The starting design was a 119-residue nanobody set against a gamma-glutamylcyclotransferase family protein from Paenibacillus, on a patch made mostly of loops.

Target sequence: MRNEKTHLLFVYGTLRLGESNHGLLEGSRCAVPEACIEGTLVDTGYGYPAVRQGTGRVYGEIYEIDEETLRRIDALEDYYGPGDPRNLYERVQTTAGTDRGDIPVLAYVSDRFAGASPIPSGDWRQYRKAKTS

Starting nanobody: QVQLVESGGGLVQAGGSLRLSCAASGYTDSISWYGWYRQAPGKERELVAGIRAPIGSTYYADSVKGRFTISRDNAKNTVYLQMNSLKPEDTAVYYCAAVLRGSSDYTYWGQGTQVTVSS

Predicted starting complex, target first:
Amino acid sequence: MRNEKTHLLFVYGTLRLGESNHGLLEGSRCAVPEACIEGTLVDTGYGYPAVRQGTGRVYGEIYEIDEETLRRIDALEDYYGPGDPRNLYERVQTTAGTDRGDIPVLAYVSDRFAGASPIPSGDWRQYRKAKTS
Amino acid sequence: QVQLVESGGGLVQAGGSLRLSCAASGYTDSISWYGWYRQAPGKERELVAGIRAPIGSTYYADSVKGRFTISRDNAKNTVYLQMNSLKPEDTAVYYCAAVLRGSSDYTYWGQGTQVTVSS
């Protein structure tokens, strides 16, 4: 639709290229194929990662998405709105580092996974492939 | 579809305790969140406590923190609300609610159980 709002979404887990949920992004342009945000990447133990507050680097990709795609990803991430007690992840606005400078992006982050194991590399795709090889 | 059946309500004196149960059936492996809500006469329904499945993280409204505890028994598909130090202000119909993973637009509700706290 003309004049529909678009968003820049940073993805670091199952939505990344080659990961299980990437199909939700097949209609969306990859704006930046290599980007990072600040945080601590953790393995939730449930087959997907999370980012919690921290000073580490989390690597991923940035996609330009429309409102419909954002709504579908909100459902995937169990996000019901800002601060909703039902949320598994919070959708936040943050800054992604790229080779062309910092870009404001949306990301799904969560403090709900107490005791989750850190992934020191900050790279879920690399970590997942190492575990399954 | 999910069915929720609450039990454990009743009359109790202020300072007493009750334990509510919510037994879930149908598509229970897909439930991602349980909540206990309450509604007093003339008031809107409010979330009292919630628990994420399977991770177990919990939420409590400020009015019940330190007095109420939500828990879940995975084997029985049952969620509990332990209510201690009850006050007359806790008098309400208590409802169990559940949401399925990936289906944020729909909430399943139980029929409710009455809790009455006398002074």

Every structure here was computed, as was every verdict on whether a swap strengthened, weakened or preserved binding; nothing was measured. Numbering runs sequentially along each chain and follows no antibody scheme.

In the binder's CDR2 loop, Arg52 formed a salt bridge with the target's Asp78, hydrogen-bonded to the backbone of Arg86, and lay against Asp78 and Leu88. Nearby, Pro54 met the target's Tyr46, and Ile55 met its Tyr46, Arg112 and Phe113. The binder's Tyr59 and framework Leu47 rested on the target's Pro85, and CDR1's Trp33 on its Arg86. From CDR3, Val99 and Ser104 leaned on the target's Tyr80, while the Gly102 backbone hydrogen-bonded to Asp78.

Each step below was compared with the parent sequence, meaning the best design up to that point.

## Step 1: Asparagine at 52

The first swap was arginine 52 to asparagine, at the binder residue that linked the target's Asp78, Arg86 and Leu88. The prediction placed it below the parent sequence, and no reliable binding pose emerged. Asparagine can hydrogen-bond, but it is short and uncharged, so it probably could not replace the salt bridge.

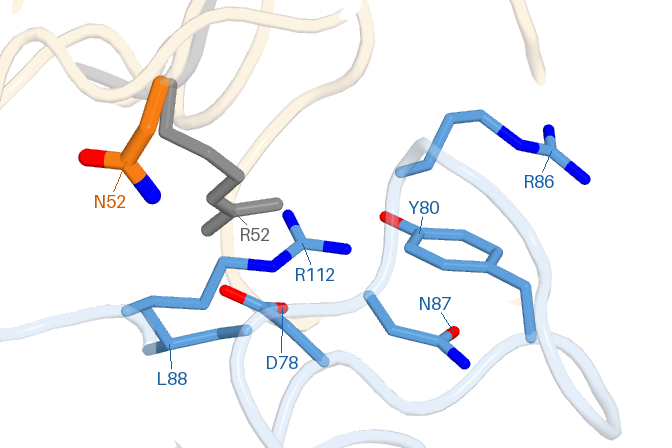
Arginine 52 to asparagine, overlaid on the parent's pose, with the old side chain gray, the new one orange and target residues including Asp78, Arg86 and Leu88 blue. Dashes in these pictures mark polar contacts in a single prediction; the text counts only contacts that most of the models share.

## Step 2: Leucine at 52

Arginine 52 to leucine put a hydrocarbon where the binder had touched the target's Leu88 and paired with Asp78. This was predicted to harm binding, and the model found no convincing placement. Leucine might suit a neighboring leucine, but it offers nothing to a carboxylate or a backbone oxygen.

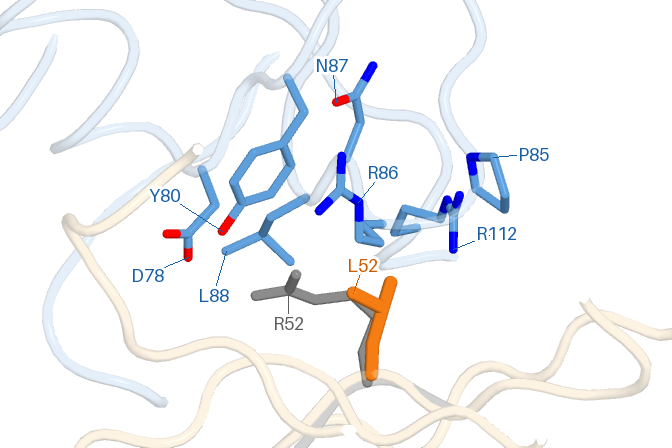
Arginine 52 to leucine, near the target's Asp78, Arg86 and Leu88.

## Step 3: Proline at 52

Next came arginine 52 to proline, again at the partner of the target's Asp78 and Arg86. The modelled binder bound worse, and its position was uncertain. Proline restricts the backbone, but the simpler explanation was the one shared with the earlier swaps: arginine's charge and reach were gone.

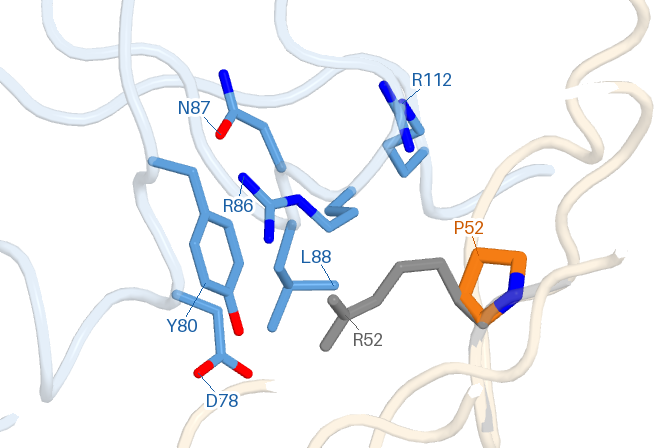
Arginine 52 to proline, overlaid on the parent's pose beside the target's Asp78, Arg86 and Leu88.

## Step 4: Positions 52 and 59

Arginine 52 to threonine was paired with tyrosine 59 to leucine, changing the binder's contacts with the target's Asp78, Arg86, Leu88 and Pro85. The pair was computed to fall below the parent sequence, with no dependable pose. Losing the arginine could have been enough, so this said little about Tyr59.

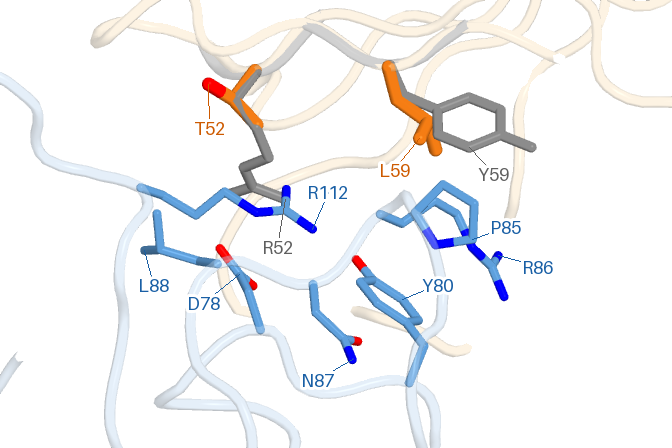
Arginine 52 to threonine and tyrosine 59 to leucine, overlaid on the parent's pose near the target's Asp78, Pro85 and Arg86.

## Step 5: Positions 59 and 102

Tyrosine 59 to leucine returned alongside glycine 102 to leucine. The tyrosine had rested on the target's Pro85, and the glycine's backbone had bonded to Asp78. Together they were predicted to be detrimental, and the complex was poorly defined. Aromatic rings stack well on proline, so losing one may have hurt, but the two swaps could not be separated.

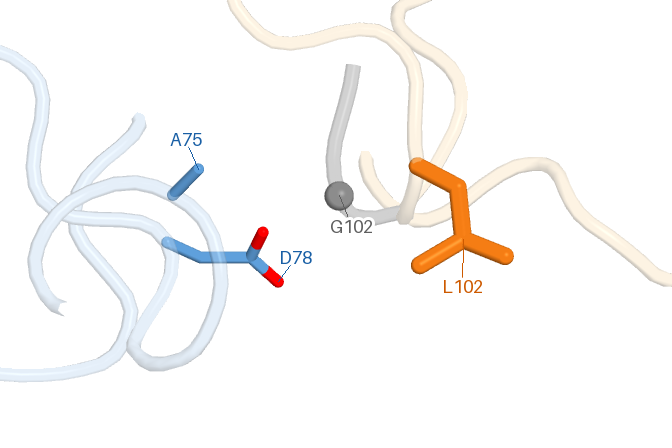
Glycine 102 to leucine, overlaid on the parent's pose near the target's Ala75 and Asp78.

## Step 6: Threonine at 104

Serine 104 to threonine added a methyl group to a CDR3 residue lying against the target's Tyr80. The binder was now expected to bind better, and this became the parent sequence. Thr104 touched Tyr80, Asp78 and the helical Ala75, although the binder's Val99 eased away from Tyr80. The methyl probably filled a little spare room while the hydroxyl was preserved.

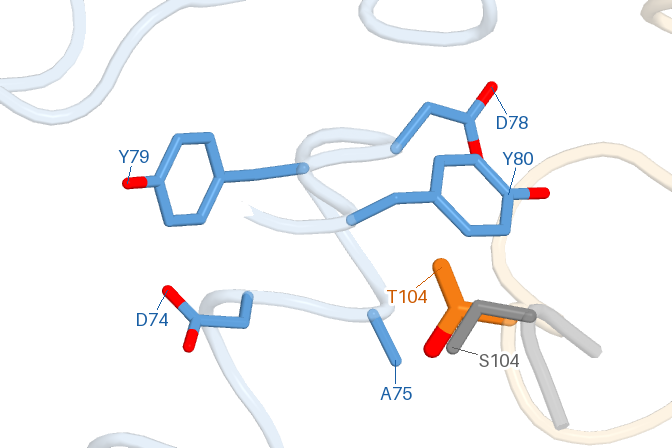
Serine 104 to threonine, beside the target's Ala75, Asp78 and Tyr80.

## Step 7: Valine at 52

In the new parent, arginine 52 to valine replaced a side chain that still engaged the target's Asp78, Arg86 and Leu88. The calculation put it far below the parent sequence and settled on no trustworthy pose. Like the other replacements, valine presumably lacked the length and charge to connect those residues.

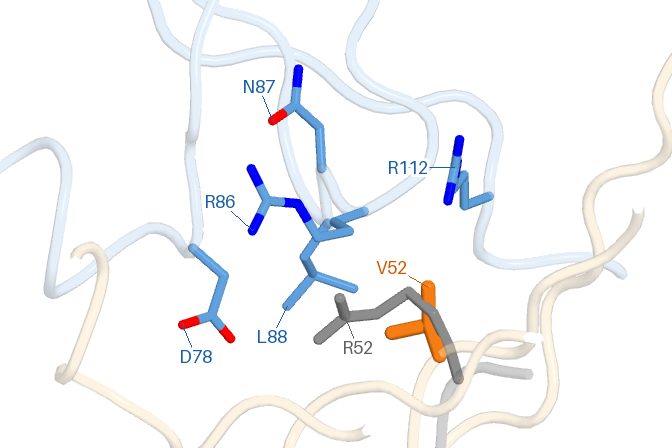
Arginine 52 to valine, near the target's Asp78, Arg86 and Leu88.

## Step 8: Positions 32 and 103

This step combined serine 32 to isoleucine in CDR1 with serine 103 to glutamine in CDR3. Both serines had grazed the target's Asp78, and Ser103 also brushed Ala75 and Tyr80. The combination was predicted to be very damaging, leaving the binding mode unresolved. Such light contacts did not explain the loss, though either larger side chain may have crowded the area around Asp78.

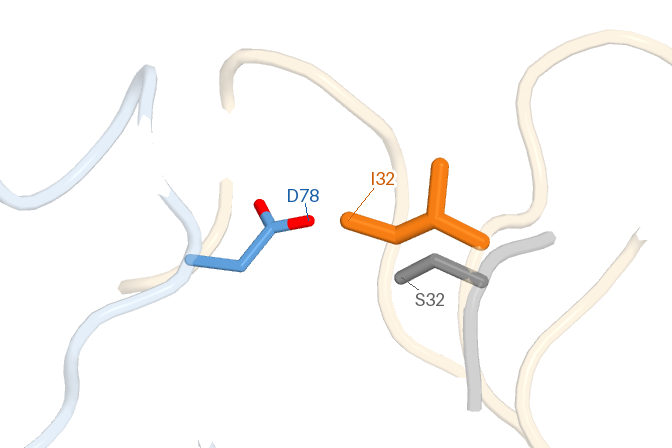
Serine 32 to isoleucine, near the target's Asp78.

## Step 9: Positions 57 and 104

Serine 57 to glutamine came with threonine 104 to glycine. Ser57 had only skimmed the target's Arg112, whereas Thr104 sat against Ala75, Asp78 and Tyr80. Modelled binding became much worse, with no credible pose. Glycine removed the side chain behind that packing and may have loosened CDR3, but the glutamine could also have contributed.

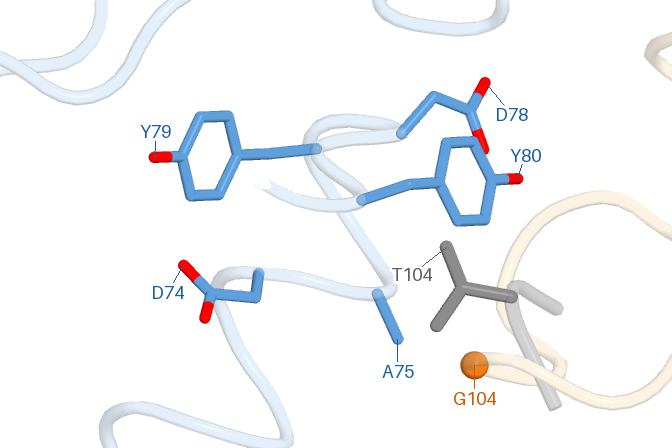
Threonine 104 to glycine, beside the target's Ala75, Asp78 and Tyr80.

## Step 10: Arginine at 99

Valine 99 to arginine altered a CDR3 residue that now made only glancing contact with the target's Tyr80. It landed far below the parent sequence in the prediction, and the nanobody could not be placed reliably. A compact valine may have supported the loop's shape, and a long cation may also have been unwelcome near the target's Arg86.

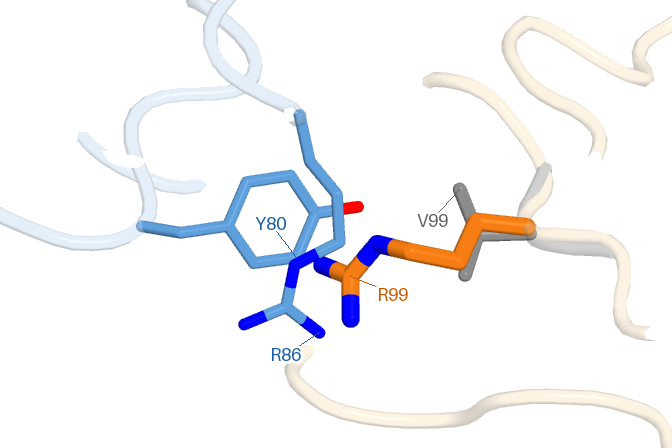
Valine 99 to arginine, overlaid on the parent's pose near the target's Tyr80 and Arg86.

## Step 11: Positions 104 and 107

Threonine 104 to leucine was joined by threonine 107 to aspartate. The first threonine had nestled against the target's Ala75, Asp78 and Tyr80, and the second just reached Arg86. The pair was predicted to be strongly detrimental, and no clear pose remained. Leucine may have been too bulky, or aspartate may have disturbed the loop despite its potential attraction to Arg86.

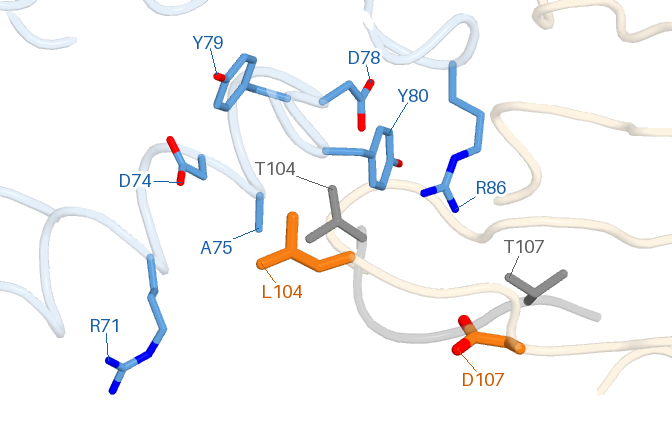
Threonine 104 to leucine and threonine 107 to aspartate, near the target's Ala75, Asp78, Tyr80 and Arg86.

## Step 12: Tyrosine at 57

Serine 57 to tyrosine enlarged the CDR2 residue that had skimmed the target's Arg112. Computed binding became much better, and this design took over as the parent sequence. Tyr57 lay against Arg112, while the binder's Thr104 gave up its contact with Ala75. An aromatic face suits arginine's flat, charged tip and hydrocarbon stem, which likely accounted for the gain.

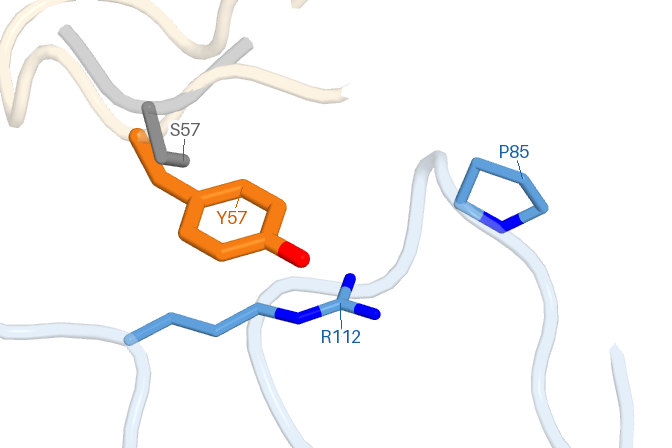
Serine 57 to tyrosine, beside the target's Arg112 and Pro85.

## Step 13: Glycine at 52, phenylalanine at 59

Arginine 52 to glycine and tyrosine 59 to phenylalanine changed the binder residues holding the target's Asp78, Arg86, Leu88 and Pro85. The prediction placed them far below the parent sequence, without a believable pose. Phenylalanine kept the ring, so the missing arginine was the likelier cause, apparently even with Tyr57 in place.

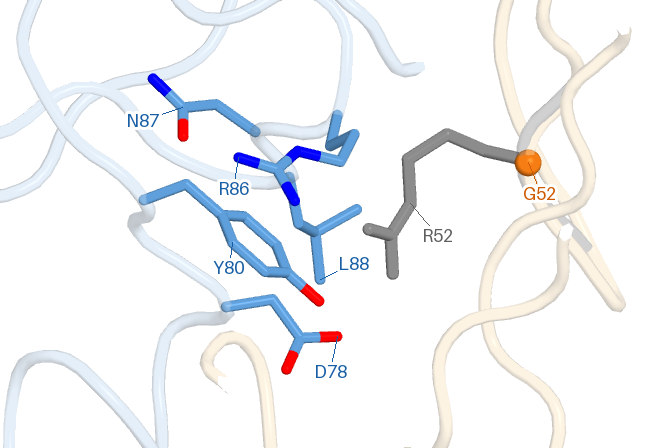
Arginine 52 to glycine, overlaid on the parent's pose near the target's Asp78, Arg86 and Leu88.

## Step 14: Glutamine at 102

Glycine 102 to glutamine added a side chain where the binder's backbone bonded to the target's Asp78. It was predicted to be about neutral and was not kept. The bond survived, and Gln102 also touched the target's Leu76. A backbone bond can outlast a change of side chain, and this position evidently did not require glycine.

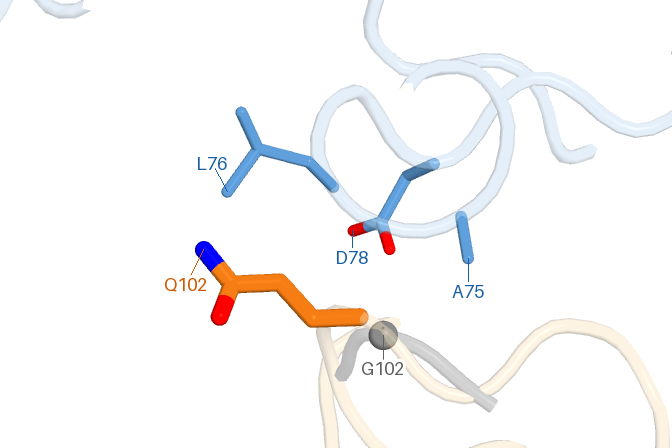
Glycine 102 to glutamine, near the target's Ala75, Leu76 and Asp78.

## Step 15: Glutamine at 107

Threonine 107 to glutamine lengthened a binder residue at the fringe of the target's Arg86. Expected binding was little different, so the parent sequence stayed. Gln107 did hydrogen-bond to Arg86, but such a bond may gain little when both partners must give up water to form it.

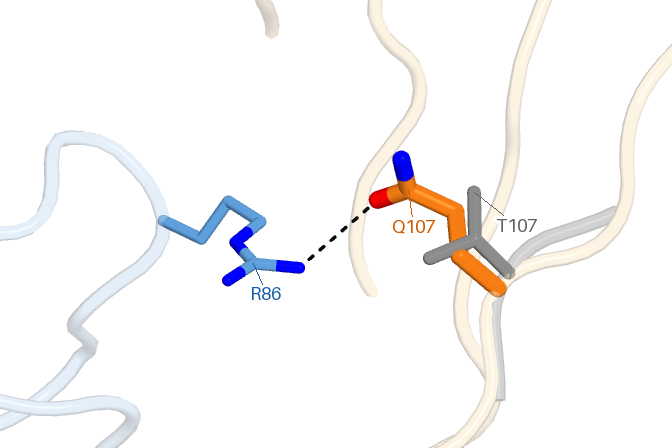
Threonine 107 to glutamine, beside the target's Arg86.

## Step 16: Proline at 99

Valine 99 to proline revisited the binder's light contact with the target's Tyr80. The model put it far below the parent sequence. Pro99 only brushed Tyr80 and Arg86, and farther along CDR3 both the Gly102 hydrogen bond and the Thr104 contact with Asp78 disappeared. Together with the arginine result, this suggested that Val99 helped position the rest of the loop.

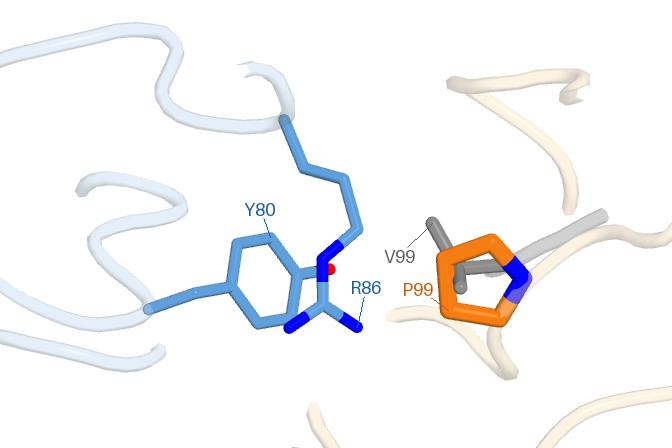
Valine 99 to proline, near the target's Tyr80 and Arg86.

## Step 17: Positions 105 and 107

Aspartate 105 to glycine was combined with threonine 107 to glutamine. Asp105 had made no consistent contact with the target, and Thr107 had grazed Arg86. The pair was predicted to benefit binding, and both swaps entered the parent sequence.

The Gly105 backbone and Gln107 each hydrogen-bonded to Arg86. The binder's Val99 settled back onto Tyr80, while Thr104 lost its packing against Asp78 and Tyr80. Since glutamine alone had been neutral, the glycine seemed to make the difference, perhaps by letting the backbone turn toward Arg86. Whether it needed the glutamine was untested.

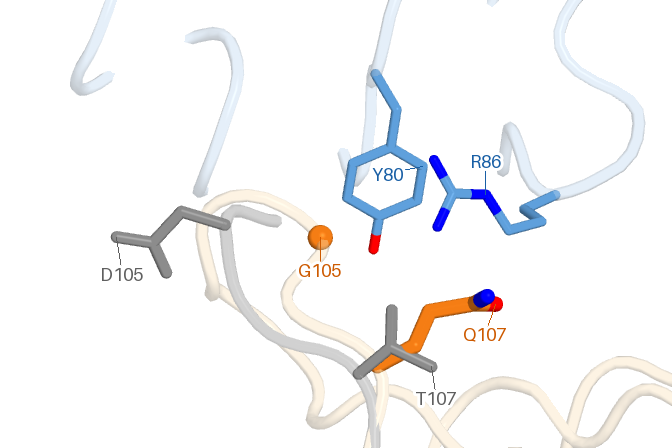
Aspartate 105 to glycine and threonine 107 to glutamine, near the target's Tyr80 and Arg86.

## Step 18: Tryptophan at 57

Tyrosine 57 to tryptophan put a larger ring system where the binder lay against the target's Arg112. The variant was modelled to bind about the same and was not carried forward. Trp57 kept the Arg112 contact, while the binder's Val99 slipped off Tyr80. Either aromatic seemed able to serve, with no net reward for extra size.

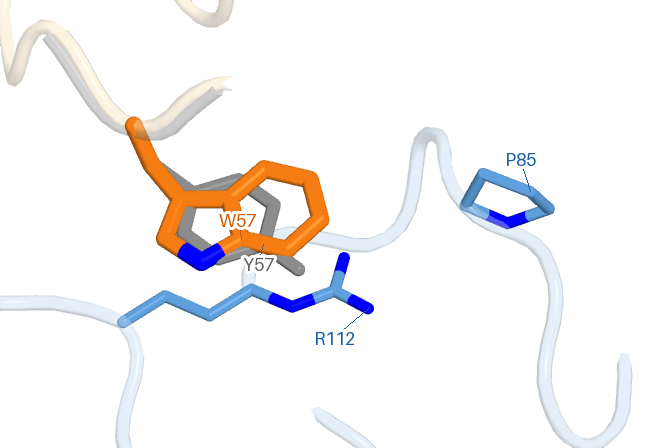
Tyrosine 57 to tryptophan, beside the target's Arg112 and Pro85.

## What the predictions favored

The best design came from step 17. It carried serine 57 to tyrosine, serine 104 to threonine, aspartate 105 to glycine and threonine 107 to glutamine. It had a confidently modelled interface and was predicted to bind far better than the starting nanobody.

Final nanobody: QVQLVESGGGLVQAGGSLRLSCAASGYTDSISWYGWYRQAPGKERELVAGIRAPIGYTYYADSVKGRFTISRDNAKNTVYLQMNSLKPEDTAVYYCAAVLRGSTGYQYWGQGTQVTVSS

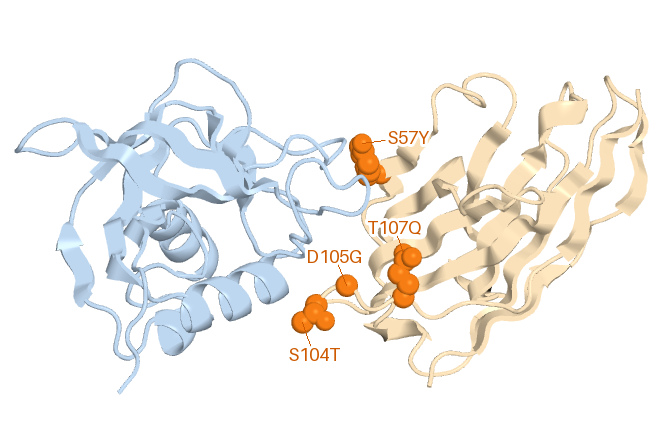
The whole final complex, with the target pale blue, the binder pale orange and side chains that differ from the start as orange spheres.

Above all, the predictions favored arginine at binder position 52, long and charged enough to link the target's Asp78 with the Arg86 backbone. They also favored tyrosine or tryptophan at 57 against the target's Arg112. Around these, the binder's Trp33, Leu47 and Tyr59 covered the target's Pro85, with Trp33 also on Arg86, while Pro54 and Ile55 met the patch around Tyr46. None of those supporting residues was tested alone.

In CDR3, the models preferred a compact valine at 99 by the target's Tyr80, a backbone bond from 102 to Asp78, and glycine at 105 with glutamine at 107 to engage Arg86. Threonine improved on serine at 104, though its packing faded in the final design.

The clearest things to avoid were replacing Arg52 and putting arginine or proline at 99. Bulkier residues at 32 and 103, leucine at 59, 102 or 104, glycine at 104, glutamine at 57 and aspartate at 107 appeared only in unfavorable pairs, so they remained suspects. An added contact did not by itself ensure better predicted binding.